Interviewer: One methionine stands out at this site, set in a helix beside a glycine that leaves the surface open. What protein is this?

Designer: The head-tail connector protein from Thauera, or possibly one domain of it. The binder is a nanobody. All structures and binding effects here come from prediction, not laboratory measurement.

Interviewer: I have the target as: MSPSLTDLKAFLRVTHDDDDALLTRLMGSALREALAWMDDARLPAVPGPAVEVDLPEDVVQGAFLLVQADYDGDPAKREGYRKAACSLLRPYSKVL

The starting nanobody is: EVQLVESGGGLVQAGGSLRLSCVASGIIDDYLPMAWYRQPPGNERDWVATILDDRTKYADSVKGRFTVSRDNAKNTLYLQMNSLEPEDTATYYCWDNFNDIWGQGTLVTVSS

Folding the sequences together gives this model.
Amino acid sequence: MSPSLTDLKAFLRVTHDDDDALLTRLMGSALREALAWMDDARLPAVPGPAVEVDLPEDVVQGAFLLVQADYDGDPAKREGYRKAACSLLRPYSKVL
Amino acid sequence: EVQLVESGGGLVQAGGSLRLSCVASGIIDDYLPMAWYRQPPGNERDWVATILDDRTKYADSVKGRFTVSRDNAKNTLYLQMNSLEPEDTATYYCWDNFNDIWGQGTLVTVSS
């Protein structure tokens, strides 16, 4: 699965373009955090001619939850989103 | 709005080197995958290289000769092309996978 801005906006239910730069930066930060946890051997190689980055669906959804935690702006929900993201990412963890 | 501008193309003799640059406007610190593609005259666009963080992958035809790198402080993607051959003649494009945005391309011509 290749993460896209369109899919992220659909996940967040964002229908405008005003935050595209912010969402792009948050997505970069989310992938950086998610990939720091992972065992590279459990990730597919960056695809060749297909132009897509093929990540497991759980990894993409975990990254989207990390973006939601920071984008929503509600401190009461942030911990819940991050906990859900960690649960999705755990099967790919270097430690486990 | 996010835009990509390639530069550094030109005419070079076989065996020569060029470095292409792709400057992103509106992209701030990208930990997102980016790629180089090329379109030889009269042919389809071919994948050249991809970078995600420090992970890189190359087409077999350029492996060992081309190097992709990124300078996040300058929002710039580079393609260092060494040992150029006439078959490398193409318009080179950079691509932002997440935003699905292409640059306008920079022409590289390698003469015998």

How do they meet?

Designer: Numbering runs sequentially along each chain, without an antibody scheme. The binder's CDR3 loop reaches that methionine, Met27, and the target's N-terminus. CDR1 lies along the Thr24 to Leu35 stretch of helix, while CDR2 and the framework face the target loop around Val46.

Interviewer: What does R55I do in CDR2?

Designer: The candidate ranks lower. The binder's Arg55 forms a salt bridge with target Asp40, which isoleucine cannot make. The variant has no reliable placement, so the bridge may matter in this starting arrangement.

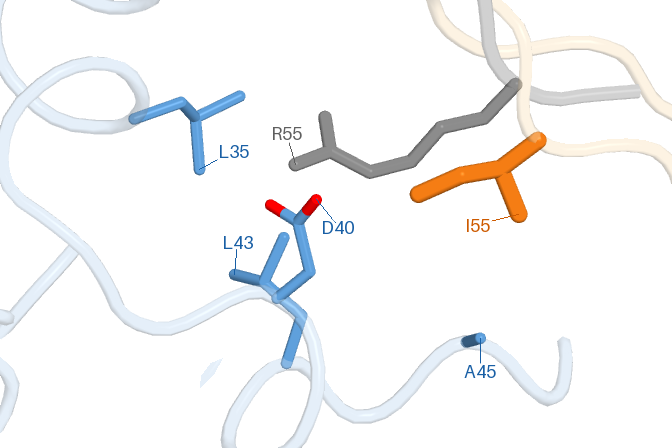
R55I near target Asp40 and Leu43, with the old side chain gray, the new one orange and target residues blue. In every panel, a dashed line is a polar contact in that particular model; the discussion ignores those that don't recur across predictions.

Interviewer: And L32F, in CDR1?

Designer: It also ranks lower. Leucine rests against target Thr24, Met27 and Gly28, whereas the phenylalanine variant cannot be positioned with confidence. A rigid ring may be too bulky so close to the helix.

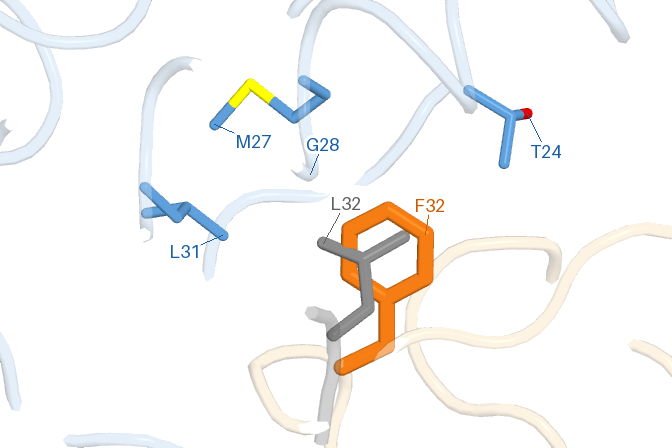
L32F beside target Thr24, Met27 and Gly28.

Interviewer: How about N97H+F98W in CDR3?

Designer: The modelled interface improves, and both mutations are kept. Like Phe98, Trp98 contacts target Pro3, Ser4, Leu5, Thr24 and Met27, with a backbone hydrogen bond to Leu5. Its larger ring system also reaches Leu8, and it hydrogen-bonds to Thr24. Asn97 bonds to target Ser2; His97 bonds to that residue's backbone and leans against it. Elsewhere, binder Asp29 gains a salt bridge with target Arg32, and Leu32 leaves Gly28. The two mutations' contributions cannot be separated.

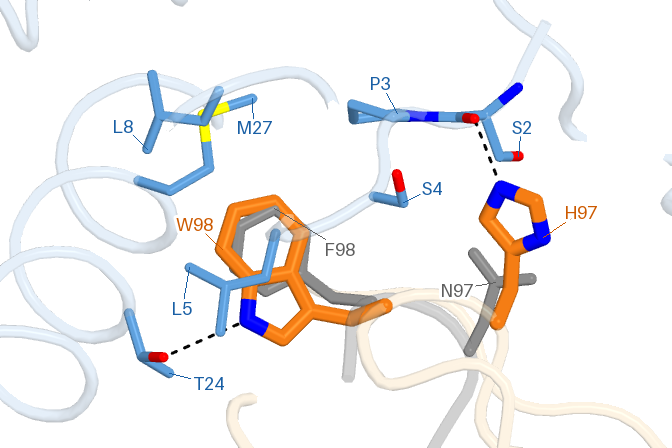
N97H+F98W among target Ser2, Leu5, Leu8, Thr24 and Met27.

Interviewer: What happens with Y31M in CDR1?

Designer: It ranks higher and joins the best design so far. Tyrosine and methionine both touch target Leu31, Arg32 and Leu35, so the contacts alone do not explain it. Perhaps a flexible, nonpolar chain fits between the leucines more easily.

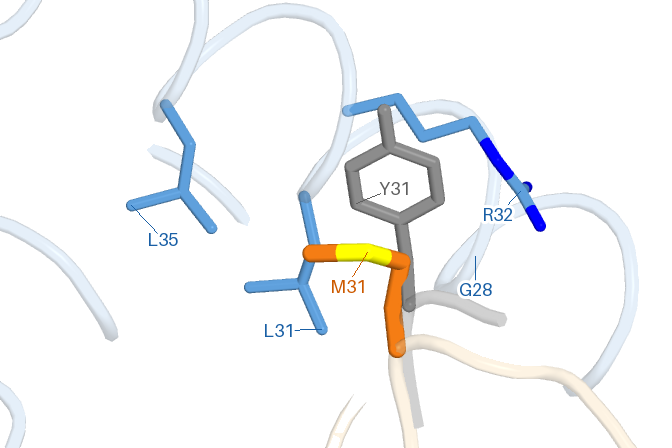
Y31M against target Leu31, Arg32 and Leu35.

Interviewer: Take P33V+T56N, in CDR1 and CDR2.

Designer: The modelled interface deteriorates sharply. The binder's Pro33 sits against target Val53 and Thr56 grazes Val46, but the variant has no dependable pose. Losing proline's rigidity could unsettle CDR1, though either mutation may be responsible.

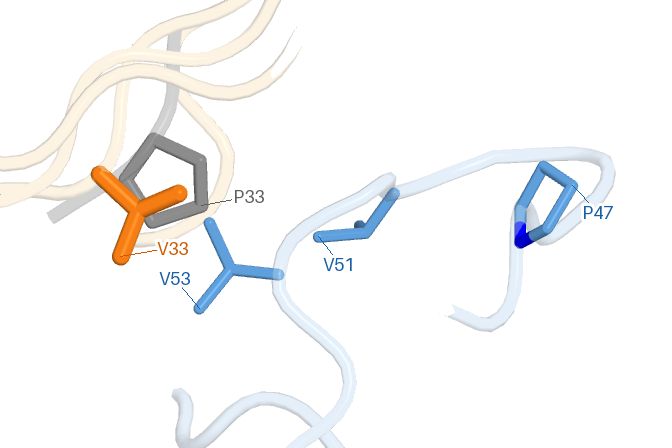
P33V near target Pro47, Val51 and Val53.

Interviewer: What about H97Y+W98Q in CDR3?

Designer: That ranks far lower, with no trustworthy pose. It replaces both the histidine at target Ser2 and the tryptophan nestled among Leu5, Leu8 and Met27. Polar glutamine seems a poor filler for that greasy hollow, although the tyrosine may share the blame.

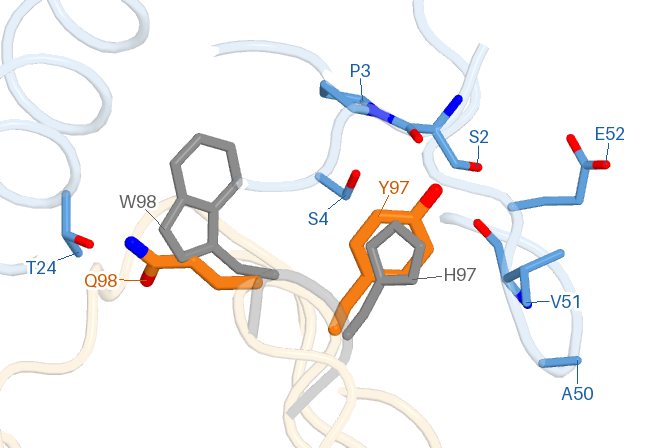
H97Y+W98Q laid onto the earlier design's pose, near target Ser2, Pro3 and Thr24.

Interviewer: And K57G+N99F, in CDR2 and CDR3?

Designer: This candidate ranks higher and becomes the best design so far. Asn99 only brushes target Leu5, while Phe99 settles against it, a natural hydrophobic pairing. Lys57 rests on target Val46; glycine just skims Val46 and Pro47. Binder Ile27 also gains contact with target Arg25. Covering Leu5 is a plausible benefit, but neither mutation is tested alone.

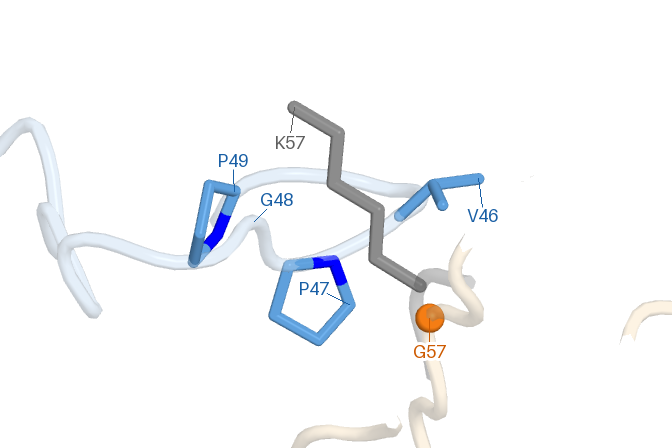
K57G beside target Val46, Pro47 and Gly48.

Interviewer: How does M31F fare in CDR1?

Designer: It ranks lower. Phenylalanine keeps methionine's contacts with target Leu31, Arg32 and Leu35 and adds Leu43, but binder Trp95 loses target Val51. Both aromatic residues trail methionine here, suggesting that a ring fits less comfortably even when it reaches further.

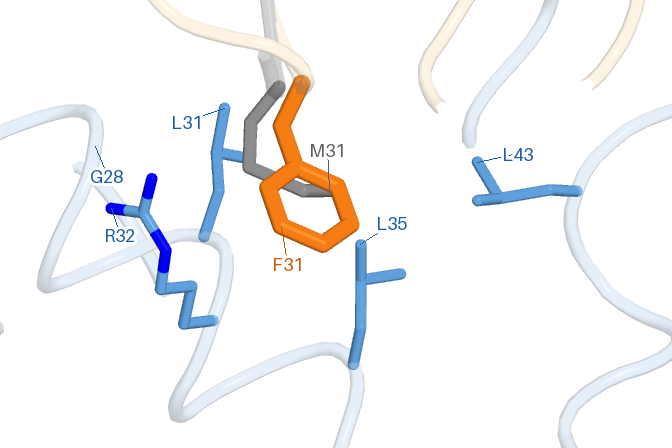
M31F among target Leu31, Arg32, Leu35 and Leu43.

Interviewer: What comes of R55I+T56S in CDR2?

Designer: The ranking is essentially unchanged, so neither is adopted. Arg55 now lies along target Leu43, Ala45 and Pro47 and hydrogen-bonds to the Pro44 backbone, with no bridge to Asp40. Isoleucine trades all that for Val46. Ser56 grazes Val46, where threonine grazes Pro47 too. R55I hurts the starting design, so its effect apparently depends on the surrounding residues.

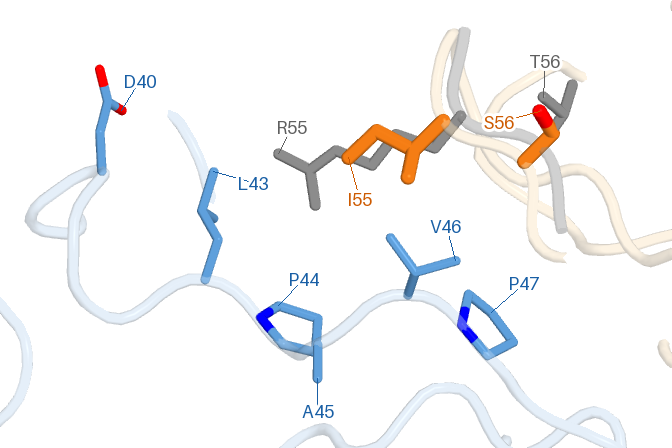
R55I+T56S along the target loop from Leu43 to Pro47.

Interviewer: And I27N+R55W, in CDR1 and CDR2?

Designer: A large drop in rank. Ile27 covers target Ala21, Thr24 and Arg25, while the polar asparagine hardly reaches Thr24. Trp55 retains only Pro47 of arginine's partners and loses the backbone bond. Contact thins in both places, and either could account for the fall.

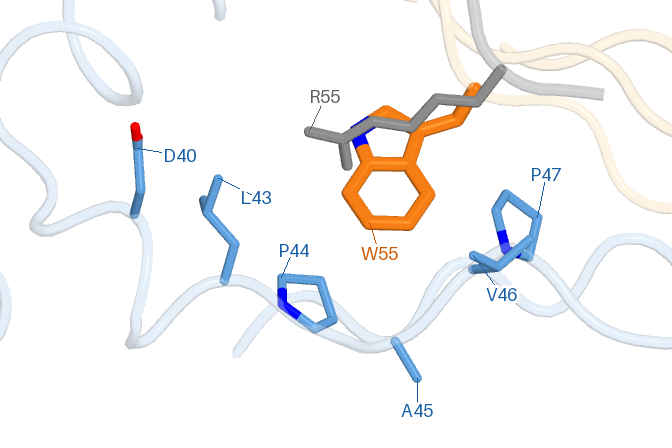
R55W near target Leu43, Pro44 and Pro47.

Interviewer: What of T50D+H97R, in CDR2 and CDR3?

Designer: The modelled interface deteriorates. Thr50 touches target Pro47 and Val51 and bonds to the Gly48 backbone; aspartate meets only Val53. Arg97 still bonds to target Ser2 and adds a salt bridge with Glu52, while binder Arg55 loses Leu43. The new bridge may not repay the cost of placing a charge against a nonpolar loop.

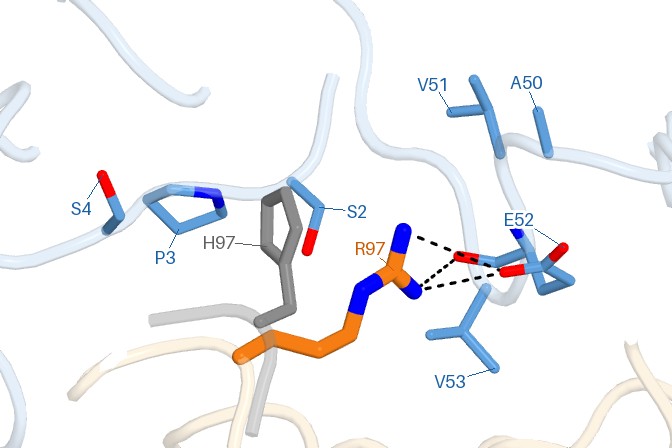
H97R near target Ser2 and Glu52.

Interviewer: What does P33H do in CDR1?

Designer: It ranks much lower. Histidine gives up proline's contacts with target Val51 and Val53 and hydrogen-bonds to Ser2 and Asp54 instead. Its neighbours rearrange: Asp30 replaces Asp29 in the bridge to target Arg32, Ile27 loses Arg25, and Leu32 replaces Met31 against target Leu31. The new bonds seem poor compensation for a disturbed loop.

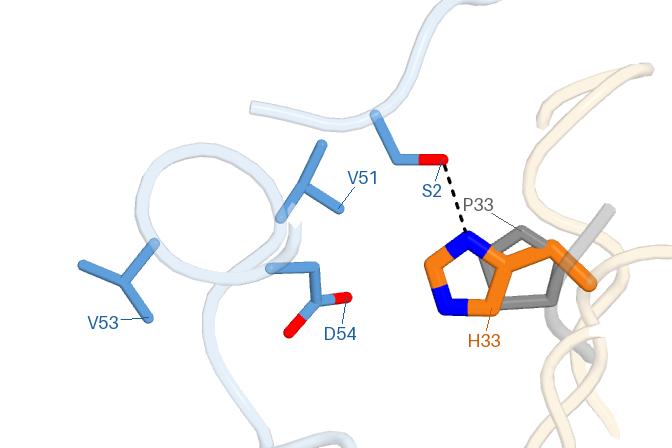
P33H among target Ser2, Val51, Val53 and Asp54.

Interviewer: How about L52F+G57S in CDR2?

Designer: It ranks about level and is not retained. Phe52 touches target Val53 just as leucine does. Ser57 makes firmer contact with Val46 than glycine and bonds to the Pro47 backbone, and binder Arg55 picks up Val46. The contacts do not explain why these additions bring no gain.

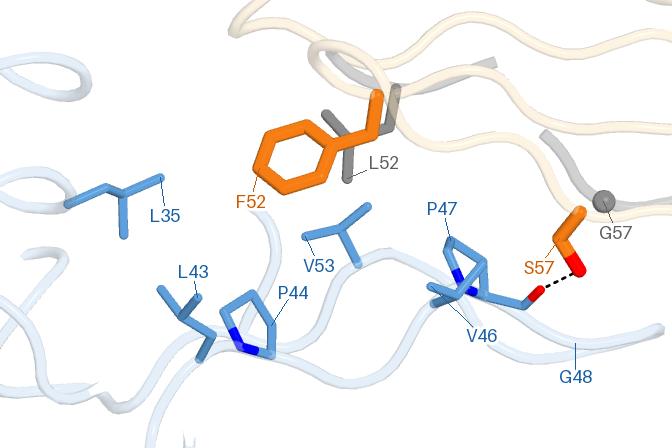
L52F+G57S near target Val46, Pro47 and Val53.

Interviewer: And D29L+G57K, in CDR1 and CDR2?

Designer: The modelled interface deteriorates badly. Leu29 forfeits aspartate's bridge to target Arg32 and finds no stable partner, while Lys57 returns to Val46. The binder shifts, gaining contacts with target Thr24, Arg32 and Ala36 but losing others with Arg25, Leu31 and Val53. The bridge may help hold the pose, though lysine's part is unresolved.

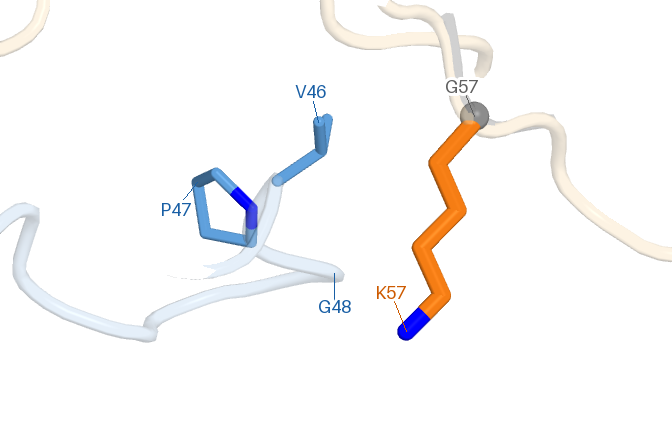
G57K near target Val46 and Pro47, with the old binder laid onto the new pose.

Interviewer: What about L32V+R55H, in the same two loops?

Designer: Lower in rank. Leu32 by now only brushes target Thr24, Met27 and Leu31, and the shorter valine makes no consistent contact. His55 just grazes Leu43, without arginine's other contacts or its Pro44 bond. Both replacements probably lack reach.

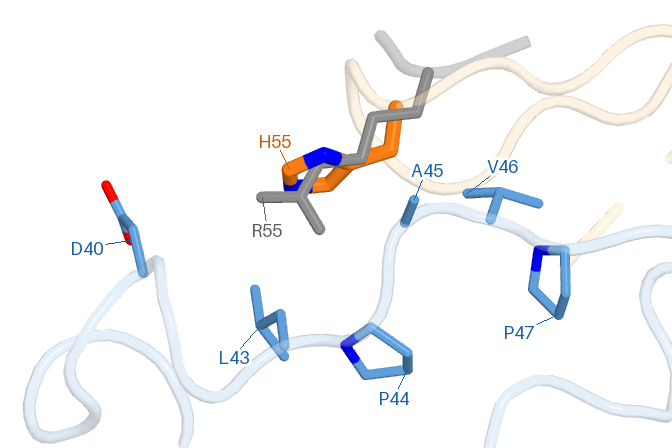
R55H beside target Leu43, Pro44 and Ala45.

Interviewer: And P33S in CDR1?

Designer: This one ranks lower. Serine holds no lasting contact where proline meets target Val51 and Val53. Together with the valine and histidine variants, that suggests proline's compact, nonpolar ring and fixed backbone suit this spot.

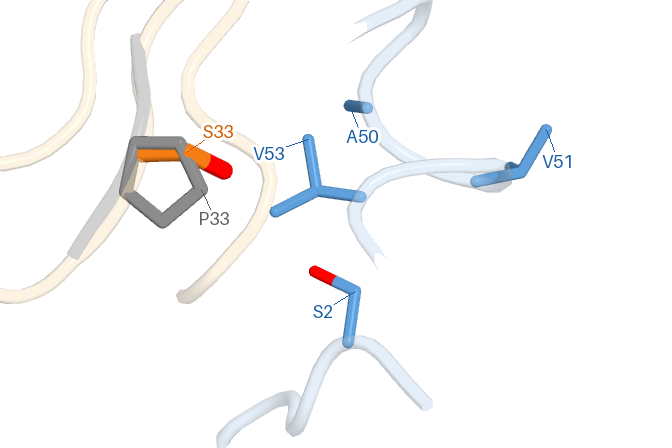
P33S near target Val51 and Val53.

Interviewer: How does D29E+L52F do, in CDR1 and CDR2?

Designer: The ranking holds steady, and the best design so far stays. Glu29 preserves the bridge to target Arg32 and also touches Gly28. Phe52 extends beyond leucine's partner Val53 to Leu35 and Pro44. Either acid appears to serve, and the extra contact brings no evident reward.

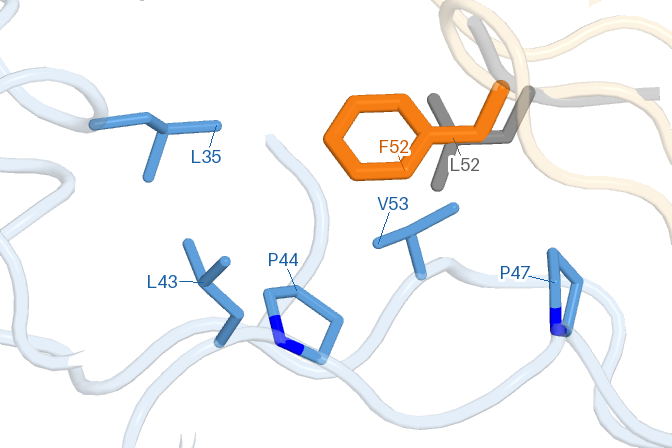
L52F among target Leu35, Pro44 and Val53.

Interviewer: What happens with M31R+F99I, in CDR1 and CDR3?

Designer: The modelled interface deteriorates. Arg31 leaves methionine's two leucine partners for target Gly28, Ser29 and the Arg25 backbone, with its positive charge close to Arg32. The binder's Asp29 bridge disappears amid other rearrangements, and Ile99 only skims the target Leu5 that phenylalanine covers. Repulsion and lost hydrophobic contact could both contribute.

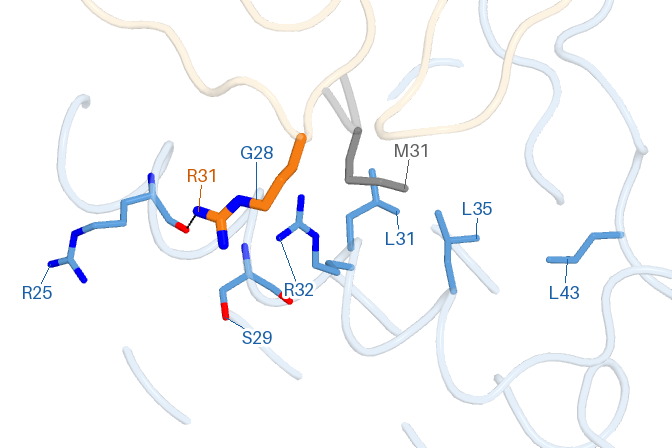
M31R near target Arg25, Gly28, Ser29 and Arg32.

Interviewer: And H97L+F99N in CDR3?

Designer: It ranks lower. Leu97 touches target Ala50 in place of histidine's bond to Ser2, and Asn99 scarcely meets Leu5 where phenylalanine lies against it. Binder Leu52 and Trp95 also lose target Val53 and Val51. A looser hold on the N-terminus may spread across the interface.

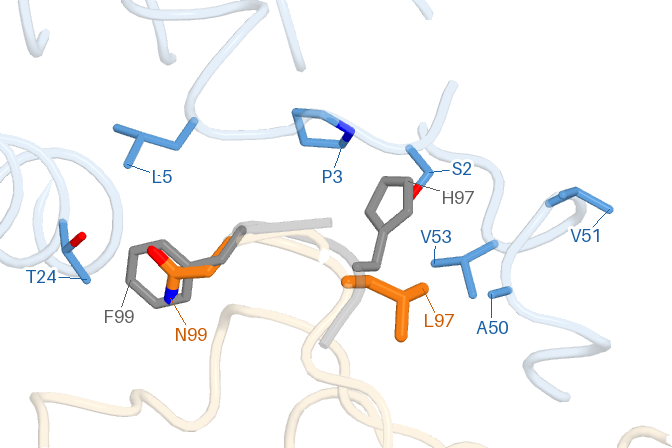
H97L+F99N near target Ser2, Leu5 and Ala50.

Interviewer: Which design comes out best overall?

Designer: The one carrying Y31M+K57G+N97H+F98W+N99F. It ranks far higher than the start, though its predicted interface is only moderately confident.

Its sequence is: EVQLVESGGGLVQAGGSLRLSCVASGIIDDMLPMAWYRQPPGNERDWVATILDDRTGYADSVKGRFTVSRDNAKNTLYLQMNSLEPEDTATYYCWDHWFDIWGQGTLVTVSS

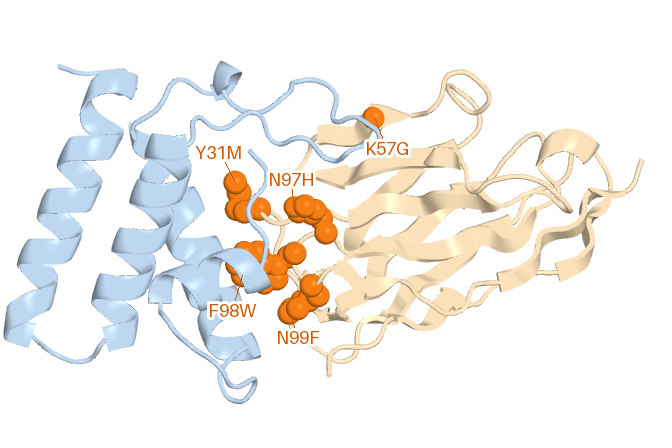
The whole final complex, with the target pale blue, the binder pale orange and side chains that differ from the start as orange spheres.

Interviewer: So what does this target want from a binder?

Designer: The predictions favor a large aromatic at binder position 98, filling the hollow by target Leu5, Leu8 and Met27. It is flanked by histidine at 97, bonding to Ser2, and phenylalanine at 99, covering Leu5, though all three are tested only in paired mutations.

Along the helix, they favor flexible, nonpolar methionine at 31 and, less certainly, isoleucine at 27 and an acid at 29 facing target Arg32. Against the target loop, they favor proline at 33 on Val51 and Val53, with the binder's Thr50 and Arg55 bonding to backbone and framework Tyr37 and Trp47 alongside. Binder positions 52 and 57 appear to allow some variation.

They argue against replacing Pro33, putting rings at 31 or 32, placing positive charge beside target Arg32, and setting polar side chains on the hydrophobic patches. Extra contacts alone do not reliably improve predicted binding, especially when they displace existing ones.